# Nanobody design against a Cytophagaceae nucleotidyltransferase domain-containing protein

The target, a nucleotidyltransferase domain-containing protein from Cytophagaceae: MNKYGLDNDVLAEIAAIFEQYPPVSRVVLFGSRAMGTHRPGSDIDLAIEGDDLGLWDIVNLLDALEELDLLYSFDLLNRQNIAEPALIDHINRVGVPIYNRLPVTAS

The starting nanobody, numbered sequentially along its chain: DVQLVESGGGLVQPGGSLRLSCAASESIAGIFAMAWYRQGPGEQRELVAVITRRGTPLYADSVKGRFTISRDNAKNMVYLLMSNLRPEDTAVYYCNRGERGPWGQGTQVTVSS

Co-folded model of the target and the binder:
Amino acid sequence: MNKYGLDNDVLAEIAAIFEQYPPVSRVVLFGSRAMGTHRPGSDIDLAIEGDDLGLWDIVNLLDALEELDLLYSFDLLNRQNIAEPALIDHINRVGVPIYNRLPVTAS
Amino acid sequence: DVQLVESGGGLVQPGGSLRLSCAASESIAGIFAMAWYRQGPGEQRELVAVITRRGTPLYADSVKGRFTISRDNAKNMVYLLMSNLRPEDTAVYYCNRGERGPWGQGTQVTVSS
């Protein structure tokens, strides 16, 4: 159990879902788990970054994550749709990348 | 056999409520994430609400806080509870398991005084 209250195996299963969904480029953990203030029943709060993500993309990812049959609830947000300044500041301050799609070419 | 049957629409005053139902065949119910769409006069069909197989909902911004999607997999049903209805919610409402057909006939919701 790491400092976010999640096993490394759980984090790997989560990352594998995003790896299998090419429009997603980056996923950032935020909220109470990222701050270390979570309770056992706290949601896993994820900000999803990617190309042309819509509501169906978010629900497909959420549906896939839920089918991992973990004892966690997920809250997925499309990062580019977040307009609340306090939430943006929170993600920037405490956000923890848990998935990054490697670029084909690095500059 | 009809795969999806929408019902529960009607004429309602602004601020009113309606509960839409979607009866899904066993080949759909519990197997897919499900959605409600709507199509107003002269408009394209738009996604309104979605729900995962496990029952977690997501909403379009236009209906957040007013609409509630739910499902009962044991009864092969998906629901849309619509509250605080506005004239702009007037549309034919459809349930579906994806972004493409086949589509049912839908159920008409008309919000007018």

All structures and binding outcomes here are computed predictions, with no affinity measurements behind them.

## Design 1: T52Y+R53K

With T52Y+R53K, predicted binding is much weaker than for the starting nanobody, the current lead. In the lead's CDR2, T52 lies against the target's L62, D63 and E66 and hydrogen-bonds to E66. Binder R53 forms salt bridges with target D63 and E67, and its backbone hydrogen-bonds to D63. The variant has no reliable placement. Tyrosine may be too bulky, or lysine may bridge the acids less well.

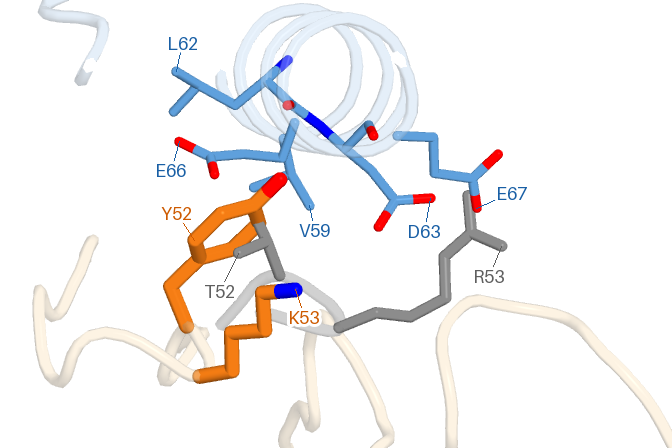
T52Y+R53K near target L62, D63, E66 and E67, with old side chains gray, new ones orange and target residues blue. Here and below, any dashes link polar atoms that lie close in one sampled model; the text follows the consensus of the predictions, so the two can differ.

## Design 2: A35P+T52G+R97Q

A35P+T52G+R97Q comes out far behind in the prediction. In the lead, A35 of CDR1 rests against target W56, which R97 of CDR3 only grazes. The new binding geometry is uncertain, but glycine removes the hydroxyl that bonded to target E66, and proline could distort the strand around binder position 35.

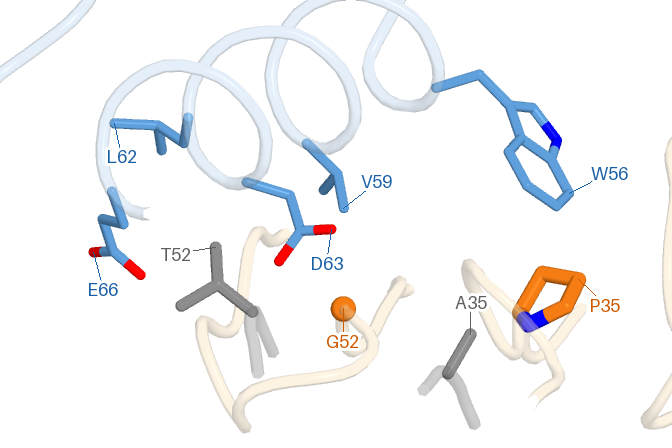
T52G and A35P with target W56, L62, D63 and E66.

## Design 3: R54K+Y59I+E99Y

Predicted binding is much weaker for R54K+Y59I+E99Y. The lead's R54 leans on target E66 and forms salt bridges with E67 and the loop residue D69. Binder Y59 brushes target L55, and binder E99 contacts target W56. Lysine keeps the charge but lacks arginine's broad hydrogen-bonding group. That could matter, though no dependable complex emerges and any of the replacements might be responsible.

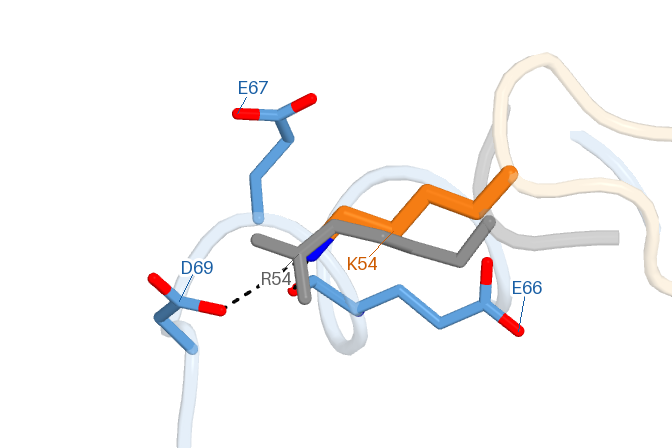
R54K beside target E66, E67 and D69.

## Design 4: R53S+G98L

R53S+G98L falls far behind the current lead in the prediction, with no clear docking arrangement. Serine is short and neutral, so it cannot reproduce binder R53's salt bridges to target D63 and E67. Leucine also replaces a flexible CDR3 glycine that just reaches target W56, which might restrict that loop.

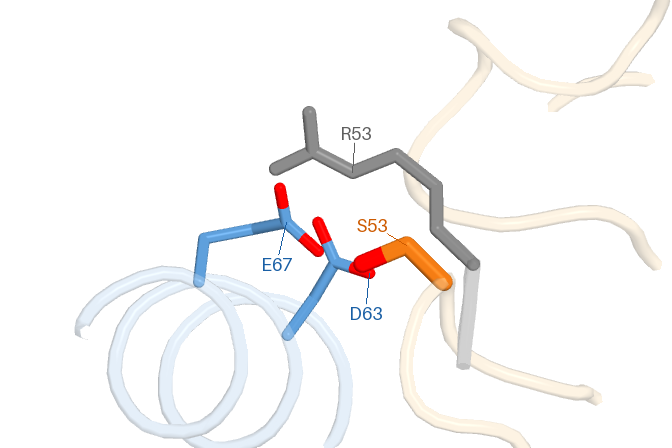
R53S near target D63 and E67, with the variant overlaid on the earlier design's pose.

## Design 5: A35G+L58Y

For A35G+L58Y, predicted binding is weaker. The lead's L58 sits against a hydrophobic patch on the target helix, made of L55, I58 and V59. Tyrosine is larger and has a polar tip, so it may fit there poorly, while glycine removes the methyl group that met target W56. The variant's position is too uncertain to check either idea.

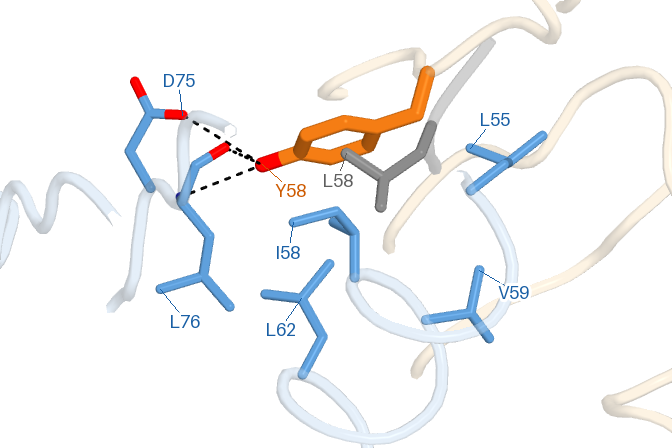
L58Y among target L55, I58, V59 and L62.

## Design 6: R54Y+E99D

R54Y+E99D comes out behind in the prediction. Binder Y54 still lies against target E66 and hydrogen-bonds to E67, but the salt bridges to E67 and D69 are gone. Binder D99 keeps the contact with target W56.

Elsewhere, binder F32 gains contact with target W56 and V59, and binder A33 with W56, while binder T52 loses its contact with target L62 and its hydrogen bond to E66. The added packing apparently does not make up for what CDR2 gives away.

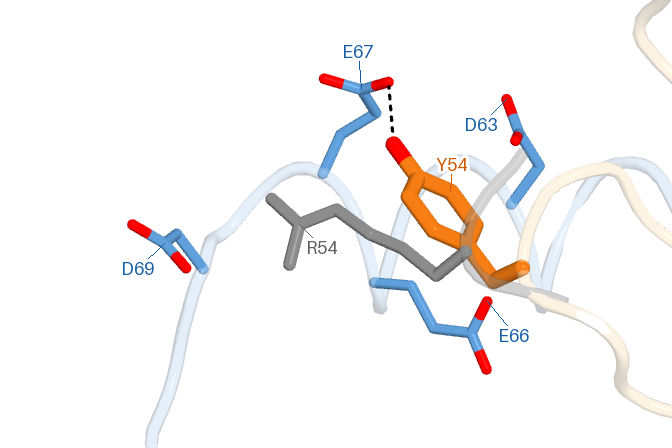
R54Y with target D63, E66, E67 and D69.

## Design 7: T52H+L58W+R97V

T52H+L58W+R97V makes predicted binding much weaker, and its contacts cannot be assigned with confidence. Rings now replace binder T52, which met target L62, D63 and E66, and binder L58, which met the hydrophobic patch. Crowding against the helix is plausible, although valine in place of R97, at the edge of target W56, may also contribute.

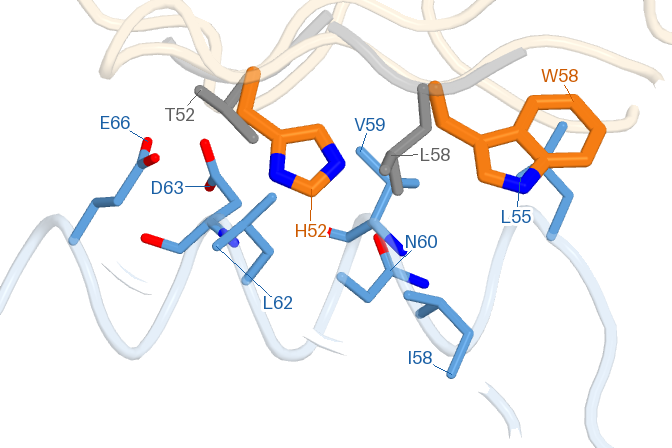
T52H and L58W along target L55, V59, L62 and E66, with the variant superimposed on the earlier pose.

## Design 8: R53V+G98S

The prediction puts R53V+G98S far behind. Valine offers no charge to target D63 and E67, the partners of binder R53. The variant has no trustworthy orientation, and serine at binder position 98 may play a part, but the missing salt bridges are the likelier cost because G98 made so little contact.

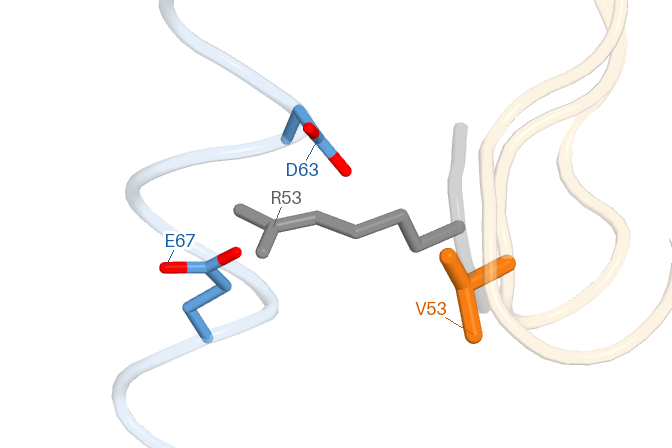
R53V next to target D63 and E67.

## Design 9: R53P+R54L

Predicted binding becomes much weaker with R53P+R54L. The lead's adjacent arginines pair with target D63, E67 and D69, and neither proline nor leucine can do so. Proline also lacks a backbone NH and may reshape CDR2. No convincing complex is found, which fits the idea that this acidic stretch needs positive partners.

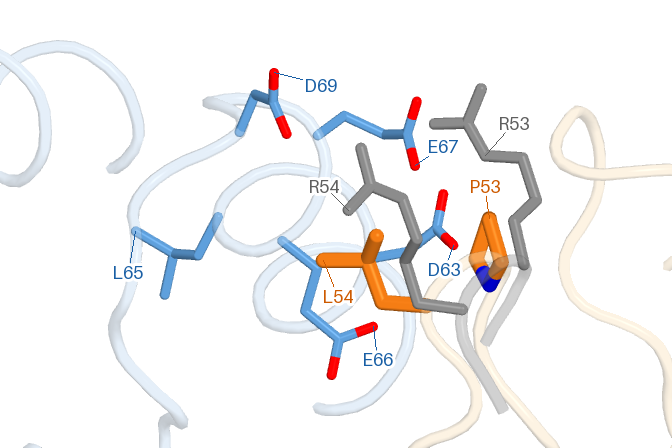
R53P+R54L near target D63, E66, E67 and D69, with the variant placed on the earlier pose.

## Design 10: R53H+R97F

R53H+R97F also lands far behind in the prediction. Histidine is shorter than arginine and mostly neutral at physiological pH, making it a poor substitute opposite target D63 and E67. Phenylalanine at binder position 97 could in principle stack on target W56, but the placement is too doubtful to show such a contact.

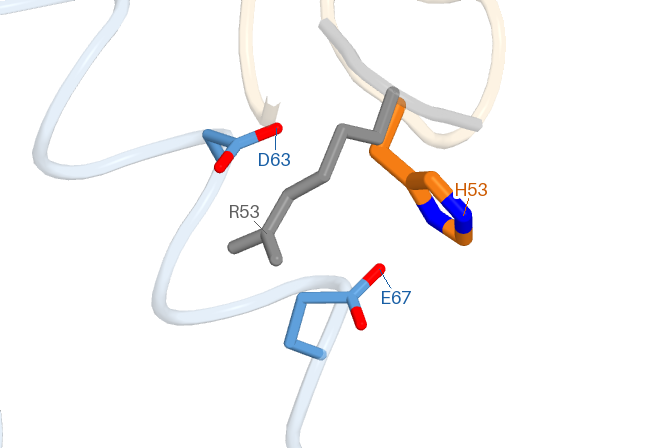
R53H by target D63 and E67, with the variant overlaid on the earlier pose.

## Design 11: T56V+L58N

With T56V+L58N, predicted binding is much weaker and the docking is unresolved. The lead's T56 touches target L62 and hydrogen-bonds to E66. Valine has a similar shape but no hydroxyl, while asparagine puts a polar amide where binder L58 met target L55, I58 and V59. Each replacement seems mismatched to its surroundings.

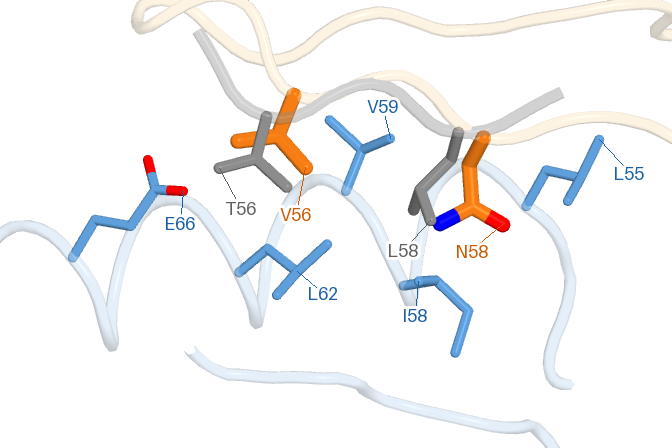
T56V+L58N with target L55, I58, V59, L62 and E66.

## Design 12: R53K+G98A

R53K+G98A comes out behind in the prediction, again without a reliable position. Lysine keeps the positive charge facing target D63 and E67, and alanine adds only a methyl group near target W56. This suggests that arginine's reach and shape matter beyond its charge, though an effect of G98A on CDR3 cannot be excluded.

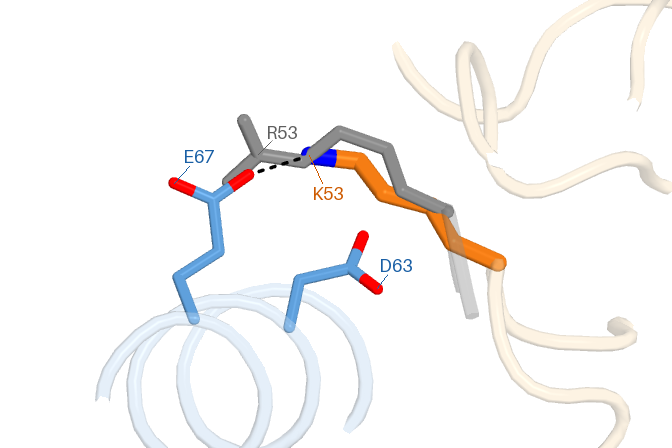
R53K opposite target D63 and E67.

## Design 13: I51F+T52R+T56L

Predicted binding is weaker for I51F+T52R+T56L. In the lead, I51 only skims target V59, while binder T52 and T56 both hydrogen-bond to target E66. The replacements remove those hydroxyls and add bulk throughout. Arginine might seem suited to nearby acids, but perhaps it has no room here; the variant's geometry is too uncertain to tell.

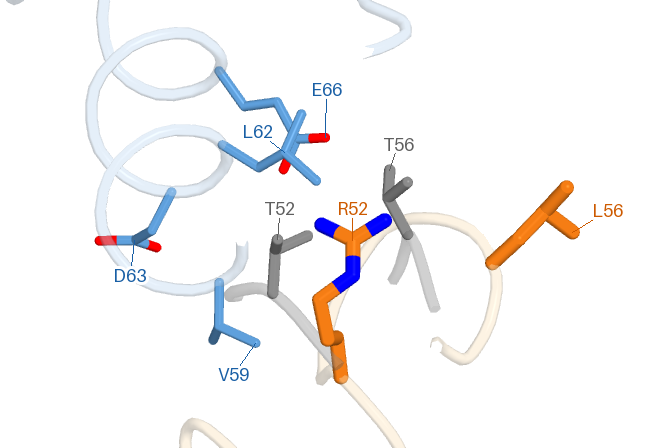
T52R and T56L near target V59, L62, D63 and E66.

## Design 14: R54H+T56V+E99R

R54H+T56V+E99R ends up far behind in the prediction, and no firm arrangement emerges. Histidine is unlikely to sustain binder R54's salt bridges to target E67 and D69, and valine cannot keep binder T56's hydrogen bond to target E66. The charge reversal beside target W56 cannot be judged separately.

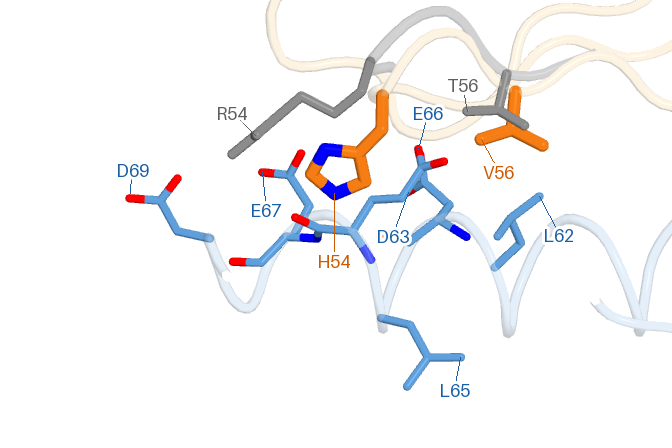
R54H and T56V near target L62, E66, E67 and D69, with the variant superimposed on the earlier pose.

## Design 15: V50W+I51F

For V50W+I51F, predicted binding is much weaker. The lead's V50 fits against target W56 and V59, with binder I51 at the fringe of V59. Both replacements are hydrophobic, like this surface, but their rings may be too large to let the nanobody settle against it. No credible complex is available to confirm a clash.

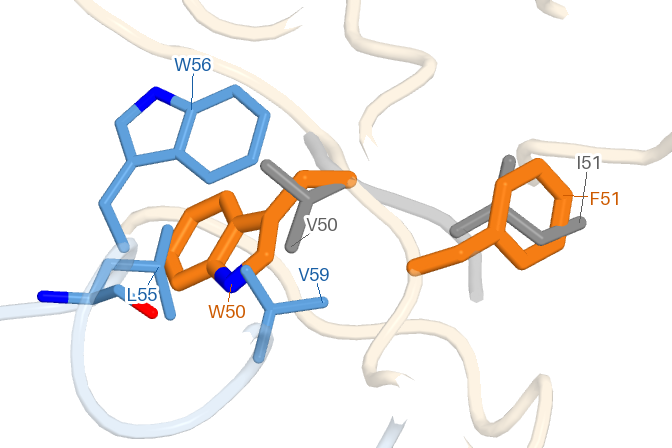
V50W+I51F by target L55, W56 and V59, with the variant placed on the earlier pose.

## Design 16: V50A+E99N

V50A+E99N comes out ahead in the prediction and becomes the current lead. Binder A50 still contacts target W56 and V59, as valine did, whereas binder N99 has no lasting contact in place of glutamate's with W56. A smaller residue at position 50 may allow a closer fit, and removing a negative charge may suit an acidic target. The contacts alone do not explain the gain, and neither replacement is tested by itself.

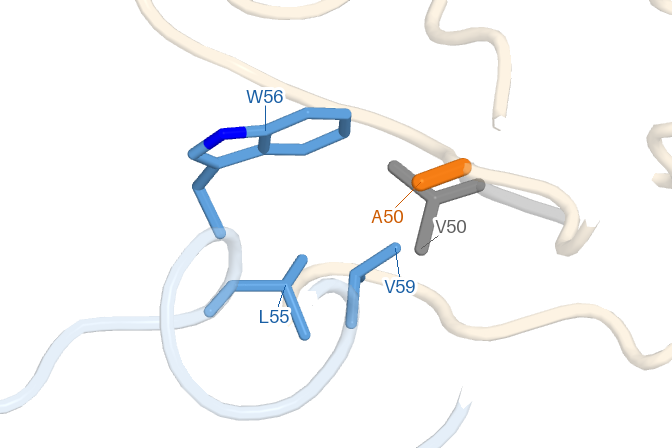
V50A beside target L55, W56 and V59.

## Design 17: T52K+Y59I

Added to the new lead, T52K+Y59I makes predicted binding much weaker. The nanobody adopts a different pose. Binder K52 still touches target L62 but leaves D63 and E66, instead forming a salt bridge with D75 and a hydrogen bond to the backbone of L76. Binder I59 grazes target L55, as tyrosine did. The new salt bridge apparently cannot compensate for losing the earlier arrangement.

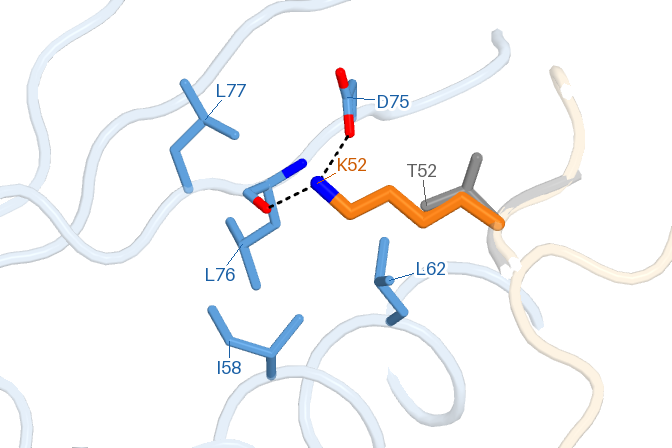
T52K near target L62, D75 and L76, with the old binder overlaid on the new pose.

## Design 18: R54S+T56I

R54S+T56I finishes far behind the current lead in the prediction, with its orientation in doubt. In that lead, R54 hydrogen-bonds to the backbone of target E66 as well as pairing with E67 and D69. Serine lacks the charge and reach for this, and isoleucine cannot replace binder T56's hydrogen bond to E66. Both losses probably count.

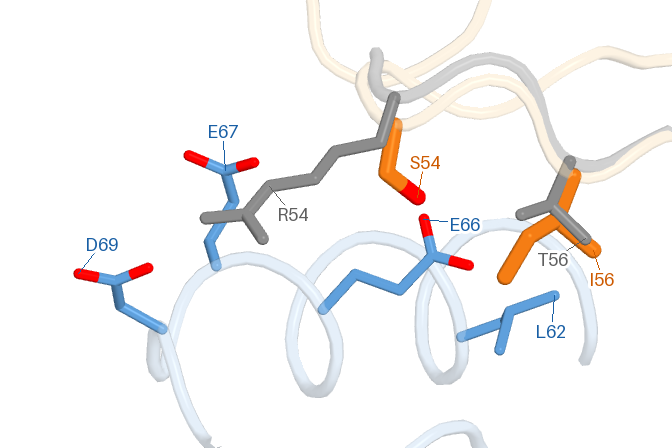
R54S+T56I near target L62, E66, E67 and D69, with the variant superimposed on the earlier pose.

## Design 19: G55R+R97S+N99E

Predicted binding is stronger with G55R+R97S+N99E, which becomes the current lead. Binder S97 rests against target W56, which arginine only grazed, and binder A33 gains contact with W56 too. Meanwhile, binder A50 loses contact with target W56, and binder L58 with target L62. Binder positions 55 and 99 make no persistent contact before or after.

Serine may let W56 settle differently against the nanobody, and R55 may add distant attraction to the target's acids, but no single replacement can take the credit.

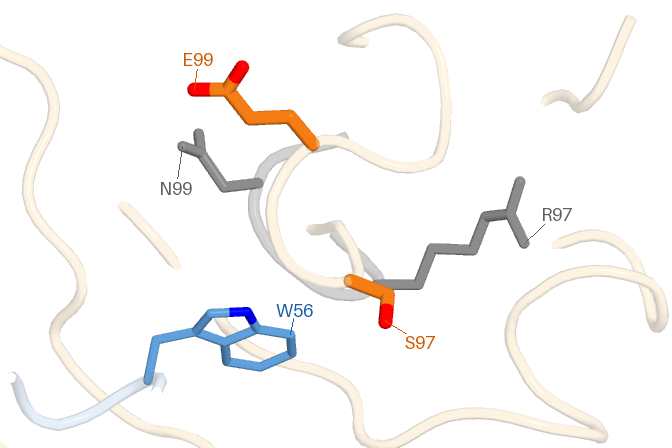
R97S and N99E with target W56.

## What this target wants from a binder

Design 19 is the best overall. It carries V50A+G55R+R97S, with position 99 back to glutamate. Its predicted binding is much stronger than the starting nanobody's, and its modelled interface is moderately confident.

Final sequence: DVQLVESGGGLVQPGGSLRLSCAASESIAGIFAMAWYRQGPGEQRELVAAITRRRTPLYADSVKGRFTISRDNAKNMVYLLMSNLRPEDTAVYYCNSGERGPWGQGTQVTVSS

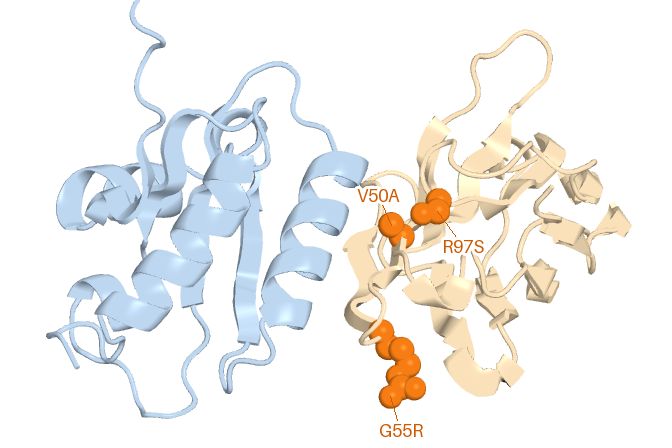
The whole final complex, with the target pale blue, the binder pale orange and side chains that differ from the start as orange spheres.

At the acidic end of the site, the predictions favor arginine at binder position 53, facing target D63 and E67, and at 54, facing E67 and D69. They favor threonine at binder positions 52 and 56, compact enough to lie against target L62 while hydrogen-bonding to E66. Every design that alters one of these residues comes out behind, even with lysine for arginine, although each also carries other changes.

At the hydrophobic end, the predictions favor modest nonpolar side chains: binder L47 against target L55 and W56, binder L58 against target L55 and V59, and binder A50 against target V59. Target W56 is also met by the small binder residues A33, A35 and S97.

The predictions argue against removing the charges of binder R53 and R54 or the hydroxyls of T52 and T56, putting bulky rings at binder positions 50, 52 or 58, and making position 58 polar. Because replacements always come in groups, these preferences are inferred from the overall pattern.